Mutational analysis of a minibinder against a Coetzeevirus replicase

The binder covers a surface of the Coetzeevirus replicase where a helix lies beside several strands and their loops, exposing aromatic side chains among charged and polar ones. All structures and outcomes described here are computed predictions that no experiment has tested.

Target sequence: MSLLDKIKKAQAQPRLEYDLSDLKNGTYDGKLISIKQDTLADYEVYKFDYEVVHGEEHYRFEDVMFVNSDVDKLESQVMFRVVPFYEAGIVKDAAIEKAMSNLPGFFNYIVEKAKDIPVKVRLKHTTYNGKERDDIVLQSVKVPKQAESDDAPF

Starting binder, 73 residues in three helices: QYRNETEDEIKYEKDRQDLEKMVFAAYVSAPEADKAEFAELYDQVSDVTDPEELEAVEEQFEEFMEEVRRESQ

Here is the predicted structure of the unmutated complex.
Amino acid sequence: MSLLDKIKKAQAQPRLEYDLSDLKNGTYDGKLISIKQDTLADYEVYKFDYEVVHGEEHYRFEDVMFVNSDVDKLESQVMFRVVPFYEAGIVKDAAIEKAMSNLPGFFNYIVEKAKDIPVKVRLKHTTYNGKERDDIVLQSVKVPKQAESDDAPF
Amino acid sequence: QYRNETEDEIKYEKDRQDLEKMVFAAYVSAPEADKAEFAELYDQVSDVTDPEELEAVEEQFEEFMEEVRRESQ
Repeated sequence: MSLLDKIKKAQAQPRLEYDLSDLKNGTYDGKLISIKQDTLADYEVYKFDYEVVHGEEHYRFEDVMFVNSDVDKLESQVMFRVVPFYEAGIVKDAAIEKAMSNLPGFFNYIVEKAKDIPVKVRLKHTTYNGKERDDIVLQSVKVPKQAESDDAPF
Repeated sequence: QYRNETEDEIKYEKDRQDLEKMVFAAYVSAPEADKAEFAELYDQVSDVTDPEELEAVEEQFEEFMEEVRRESQ
């Protein structure tokens, strides 16, 4: 890959803004771009990154899921984030049944199935002892219903 | 972003998330008669801003779960 090709590739992908302080609380249109494993203060996490275009800016809304050794807590964290994809019909029962036995594989499956599918993501500015924080929640996943309309032609 | 946060701040957010999602799971699974209380607890978790508030909501959730358990005996 030439230097020119690298420059063009970088220019074709918008730089995502992490600072959300100029945005009001509310629901934004976006898309899931990645789910990546990381570590915060020795806690294992998965980072759900959403791209949100608002005005002329491209933002990165990042939802951090903590991996808890308590299975019920982990299942609750996973299912809370997966239900919107399941309700949209892009995550199937069989994948959900295998999710907890292979969490990295399940999240890769979601990223692939959710590619280019519009989502709605809620932003809520919160505080901890007076320090600002951003709470990011996937609210819904939108899938066109063209296939369903084929079942009842009128 | 958690890069610059203290260990206490990160632990707080972990505990808040765990409680919030456990309350949501309880809401989803609850009989209709109990859903309103779980929905209120979920809203309260969403509004906490410090460890004392979080502990208060957690105590309320645990007390209601005990009440629900007693009623199912």

Each mutant is made from, and compared with, the best design so far, called the incumbent. Mutations are always in the binder.

The first mutant changes Gln1 to Arg and Glu13 to Asp. Gln1 grazes target Tyr18 and Glu62, while Glu13, in helix 1, forms a salt bridge with target Arg133 but lies near the like-charged Asp135. The pair is predicted to be neutral and is not kept. Arg1 rests against target Tyr18, and the shorter Asp13 loses both the bridge and the repulsion, effects that may cancel.

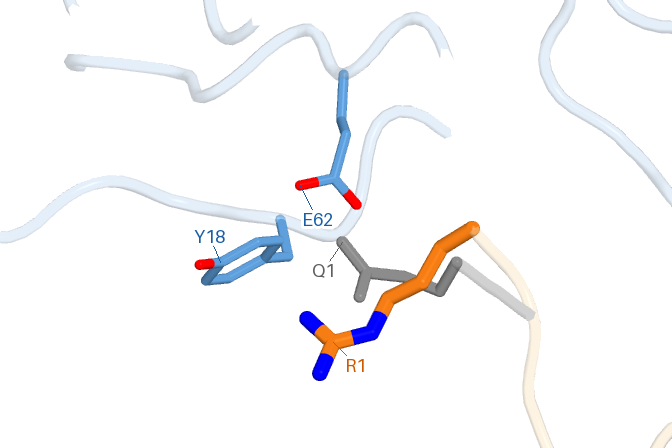
Gln1 to Arg beside target Tyr18 and Glu62, with the old side chain gray, the new one orange and target residues blue. The close-ups each come from a single predicted structure, whose polar contacts are dashed; the description keeps to bonds found in a majority of the models.

Asp50 to Ser alters a loop residue in marginal contact with target Asn129. The modelled interface is essentially unchanged. Ser50 only brushes target Tyr128, suggesting that neither side chain contributes much.

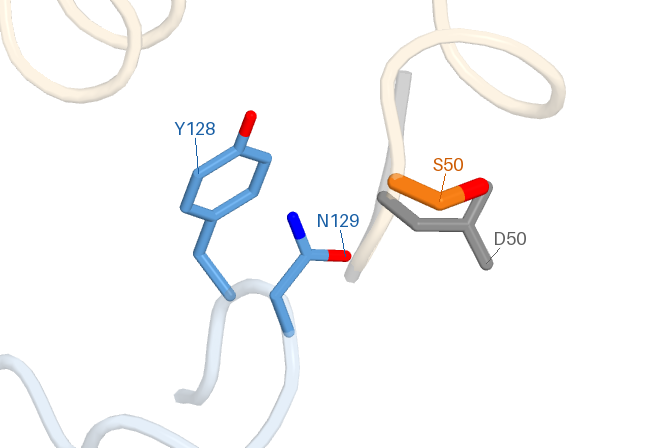
Asp50 to Ser, with target Tyr128 and Asn129.

The next mutant combines Tyr12 to Leu, Glu13 to Gln, Asp18 to Met and Ser46 to Asn. In helix 1, Tyr12 lies against target Tyr128, Glu13 pairs with Arg133, and Asp18 hydrogen-bonds to target Asn68 and Gln77. In helix 2, the Ser46 backbone bonds to target Lys124. The predicted effect is strongly negative, and the binder cannot be placed reliably. Methionine cannot reproduce the aspartate's hydrogen bonds, which is one possible cause, but no mutation is isolated.

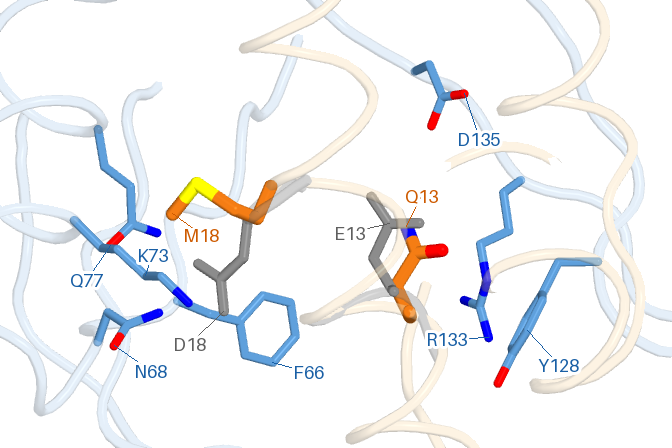
Asp18 to Met and Glu13 to Gln, with target Asn68, Gln77 and Arg133.

Lys14 to Ser, Met22 to Arg, Tyr42 to Thr and Asp47 to Phe span helices 1 and 2. Lys14 contacts target Tyr43 and Phe66, Met22 meets target Asp72 and Lys73, Tyr42 touches target Phe80, and Asp47 pairs with target Lys124. The modelled interface deteriorates sharply, leaving no dependable binding geometry. Shrinking two side chains that cover aromatic rings while removing a salt bridge may cost too much at once.

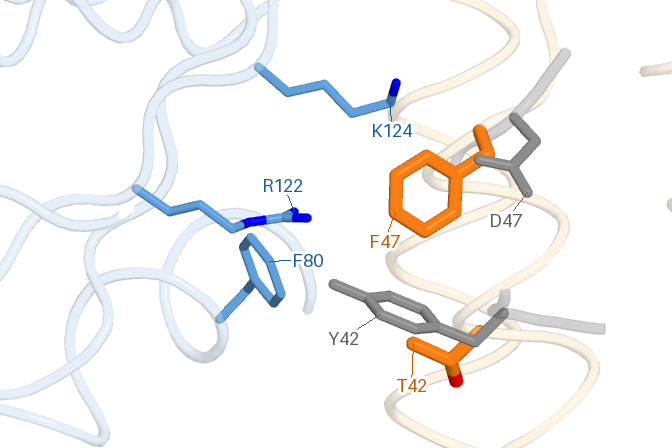
Asp47 to Phe and Tyr42 to Thr, with target Phe80, Arg122 and Lys124.

Met22 to Glu changes only the helix 1 residue lying against target Asp72 and Lys73. It is predicted to be deleterious. Glu22 scarcely reaches Lys73, and binder Lys21 loses contact with target Ser76. A carboxylate probably packs less well here than methionine and may be repelled by Asp72.

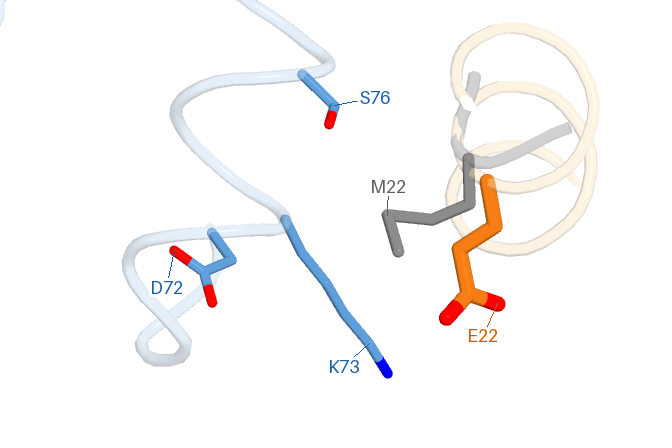
Met22 to Glu, with target Asp72, Lys73 and Ser76.

Lys14 to Glu, Arg16 to Trp, Asp18 to Asn and Phe24 to Tyr all fall in helix 1. On the target, the original residues respectively cover Tyr43 and Phe66, pair with Asp135, bond to Asn68 and Gln77, and touch Phe80. The predicted effect is negative. Trp16 lies on target Arg133 with no bridge to Asp135, the bond to Asn68 passes from position 18 to Glu14, and Tyr24 stays on Phe80. The lost salt bridge may contribute, as may the loss of binder Ser46's bond to target Lys124.

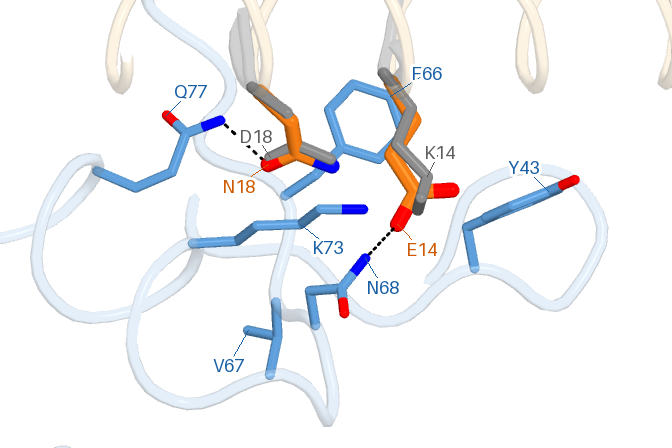
Lys14 to Glu and Asp18 to Asn, with target Tyr43, Phe66, Asn68 and Gln77.

Glu9 to Ser and Lys21 to Tyr also alter helix 1. Glu9 touches target Tyr128 and pairs with Lys131, while Lys21 lies across target Ser76, Gln77 and Phe80, near Arg81. This mutant is predicted to be strongly deleterious. Tyr21 gains a hydrogen bond to Arg81, but Ser9 loses the salt bridge and binder Asp18 releases target Lys73 and Gln77. The bulky ring may shift the helix, although its effect cannot be separated from that of Ser9.

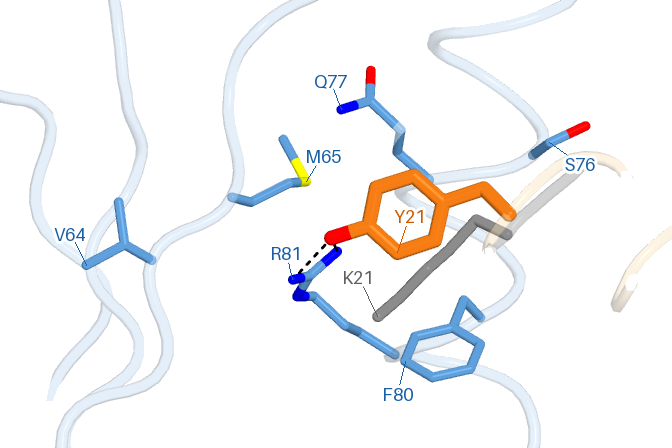
Lys21 to Tyr, with target Ser76, Gln77, Phe80 and Arg81.

Asp8 to Lys and Glu13 to Pro replace a residue that skims target Tyr128 and the partner of target Arg133. The predicted effect is large and negative, with no reliable placement of the binder. Proline lacks a backbone amide hydrogen and probably distorts helix 1.

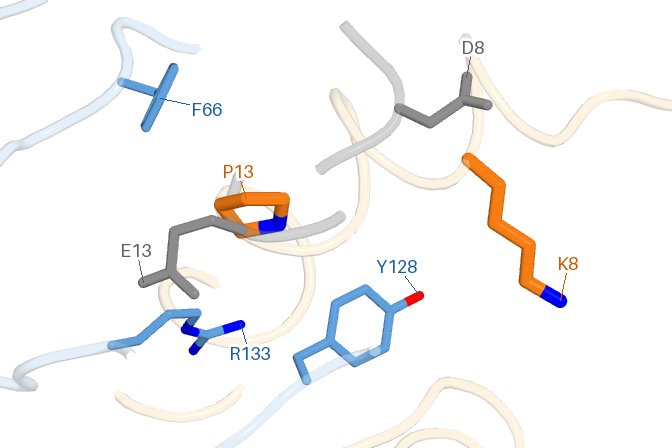
Glu13 to Pro and Asp8 to Lys, with target Phe66, Tyr128 and Arg133.

Ser46 to Asp changes the helix 2 residue whose backbone bonds to target Lys124. It is predicted to be neutral. Asp46 keeps that bond and adds salt bridges to target Arg122 and Lys124, but its proximity to target Asp135 may offset them.

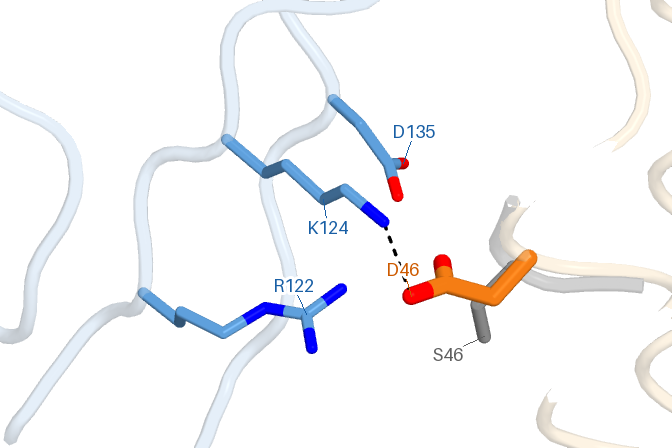
Ser46 to Asp, with target Arg122, Lys124 and Asp135.

Lys11 to Tyr, at a helix 1 position just touching target Tyr43, accompanies Glu13 to Pro, at the bridge to target Arg133. The modelled interface deteriorates severely, and no trustworthy complex emerges. Both mutants containing Pro13 behave alike, which points to helix disruption, though proline is not tested alone.

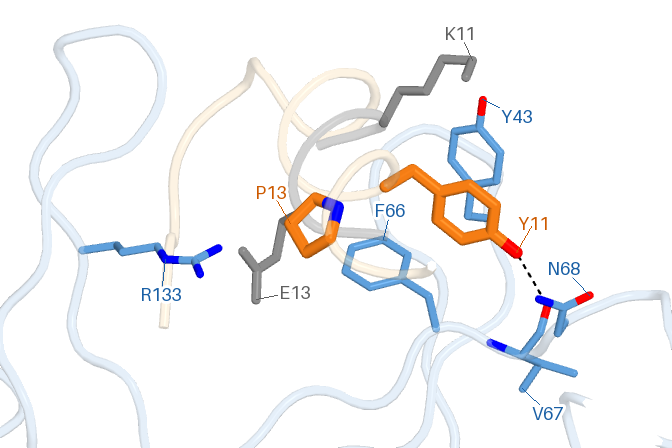
Lys11 to Tyr and Glu13 to Pro, with target Tyr43, Phe66 and Arg133.

Glu5 to Ala shortens a residue in the N-terminal loop that grazes target Arg133. The predicted effect is positive, and this mutant replaces the starting design as the incumbent. Ala5 hardly touches target Lys131, but binder Gln1 now bonds to the backbone of target Asp134, and binder Lys11 and Thr49 meet target Tyr43 and Thr127, respectively. The benefit seems indirect, perhaps arising as the loop settles differently.

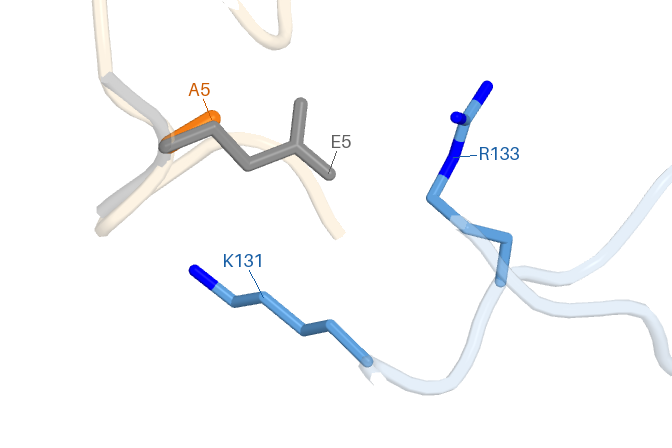
Glu5 to Ala, with target Lys131 and Arg133.

Glu20 to Arg and Lys21 to Ser change helix 1 neighbors that each face a like charge, target Asp135 and Arg81 respectively. The modelled interface improves, and both mutations join Ala5 in the incumbent. Arg20 forms a salt bridge with Asp135 and lies on target Phe80, although it also approaches Arg81. Ser21 preserves the lysine's packing and hydrogen-bonds to target Ser76. Better charge matching is a likely explanation for the pair.

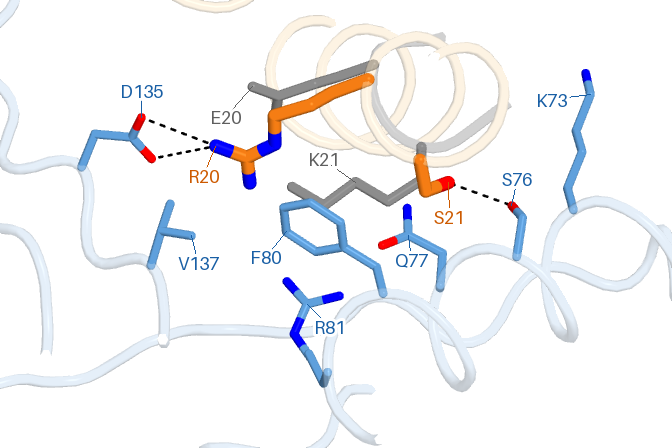
Lys21 to Ser and Glu20 to Arg, with target Ser76, Phe80, Arg81 and Asp135.

Glu13 to Ala trims a side chain that, in this incumbent, rests on target Phe66 near Asp135. The predicted effect is negligible, so Glu13 stays. Ala13 still contacts Phe66, suggesting that the charge is dispensable when the replacement suits a helix.

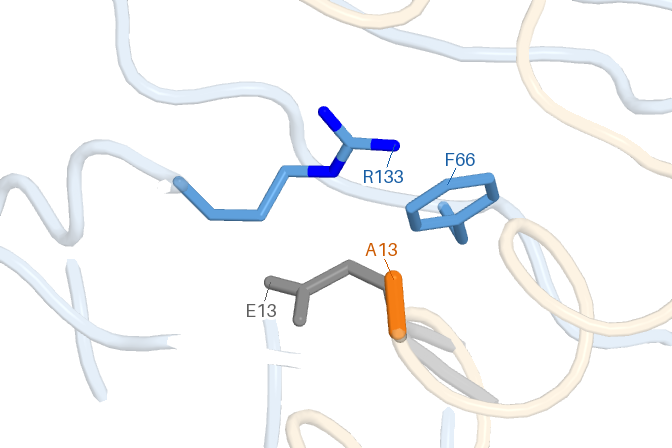
Glu13 to Ala, with target Phe66 and Arg133.

Lys14 to Ile replaces the residue covering target Tyr43 and Phe66. The modelled interface holds about level, and the incumbent stands. Ile14 covers the same rings, so the lysine probably acts through its hydrocarbon portion. Binder Ile10 loses target Leu40 and Ala41 while binder Tyr2 gains Phe66, changes that may balance.

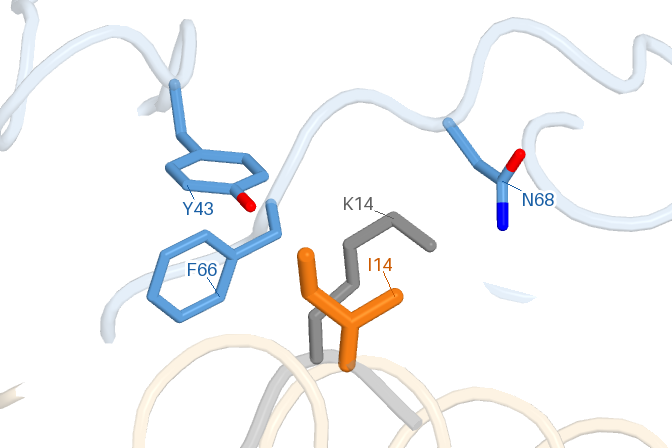
Lys14 to Ile, with target Tyr43, Phe66 and Asn68.

Another mutant carries Gln17 to Ser, Phe24 to Trp, Ala25 to Val and Asp50 to Asn. Gln17 hydrogen-bonds with target Val64, Gln77 and Arg81, and Phe24 covers target Met79, Phe80 and Val83. Ala25 and Asp50 lightly touch target Met79 and Asn129, respectively. The combination is predicted to be beneficial and becomes the incumbent. Ser17 bonds to Gln77, Trp24 sets a larger ring on the same patch, Val25 fits against target Ser76 and Met79, and Asn50 remains peripheral. Fuller hydrophobic coverage of the target helix is a plausible reason, but the individual contributions are unresolved.

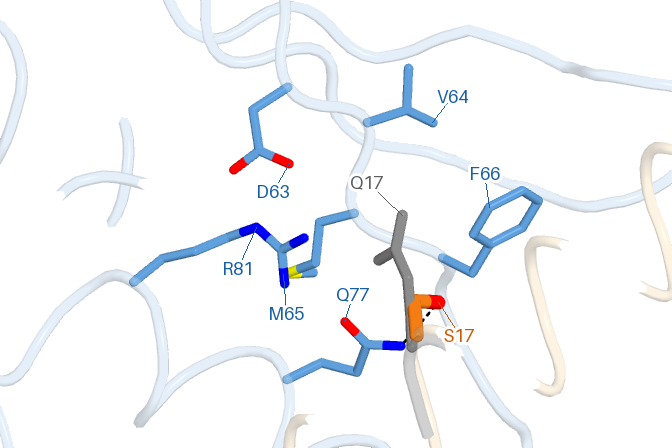
Gln17 to Ser, with target Val64, Phe66, Gln77 and Arg81.

Glu9 to Gly, Ile10 to Ser, Arg20 to Lys and Met22 to Ala run along helix 1. Glu9 engages target Tyr128 and Lys131, and Ile10 sits among target Leu40, Ala41, Tyr43 and Phe66. Arg20 spans target Phe80 and Asp135, and Met22 touches target Lys73. The predicted effect is negative, and the incumbent is retained. Gly9 loses the salt bridge, Ser10 keeps only Tyr43, Lys20 keeps Asp135 but leaves Phe80, and Ala22 makes little contact. Reduced packing, perhaps with glycine loosening the helix, probably accounts for the decline.

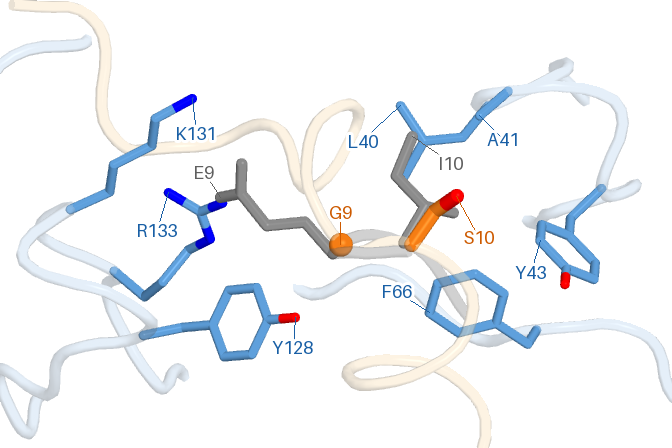
Ile10 to Ser and Glu9 to Gly, with target Leu40, Tyr43, Phe66, Tyr128 and Lys131.

The best design overall carries Glu5 to Ala, Gln17 to Ser, Glu20 to Arg, Lys21 to Ser, Phe24 to Trp, Ala25 to Val and Asp50 to Asn. Its interface is modelled with confidence and is predicted to be far better than that of the starting binder.

Final sequence: QYRNATEDEIKYEKDRSDLRSMVWVAYVSAPEADKAEFAELYDQVSDVTNPEELEAVEEQFEEFMEEVRRESQ

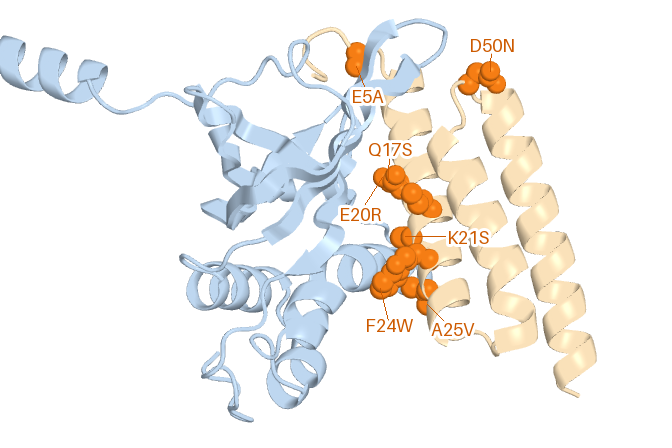
The final complex, with the target pale blue, the binder pale orange and side chains that differ from the start as orange spheres.

The predictions favor an unbroken helix 1 that covers two hydrophobic patches. Binder positions 10 and 14 supply aliphatic surface to target Tyr43 and Phe66, while a large aromatic at 24 and valine at 25 cover the region of target Met79, Phe80 and Val83. Between these patches, the favored binder has arginines at 16 and 20 facing target Asp135, small polar residues at 17 and 21, aspartate at 18 bonding to target Asn68 and Gln77, and methionine at 22. At the edges, it keeps acids at 9 and 47 for target Lys131 and Lys124, tyrosines at 12 and 42 for target Tyr128 and Phe80, and alanine at 5. Most of these preferences are inferred from combined mutations. The predictions disfavor glutamate at 22 and, less directly, proline at 13, a bulky ring at 21, and shortened side chains at 9 and 10.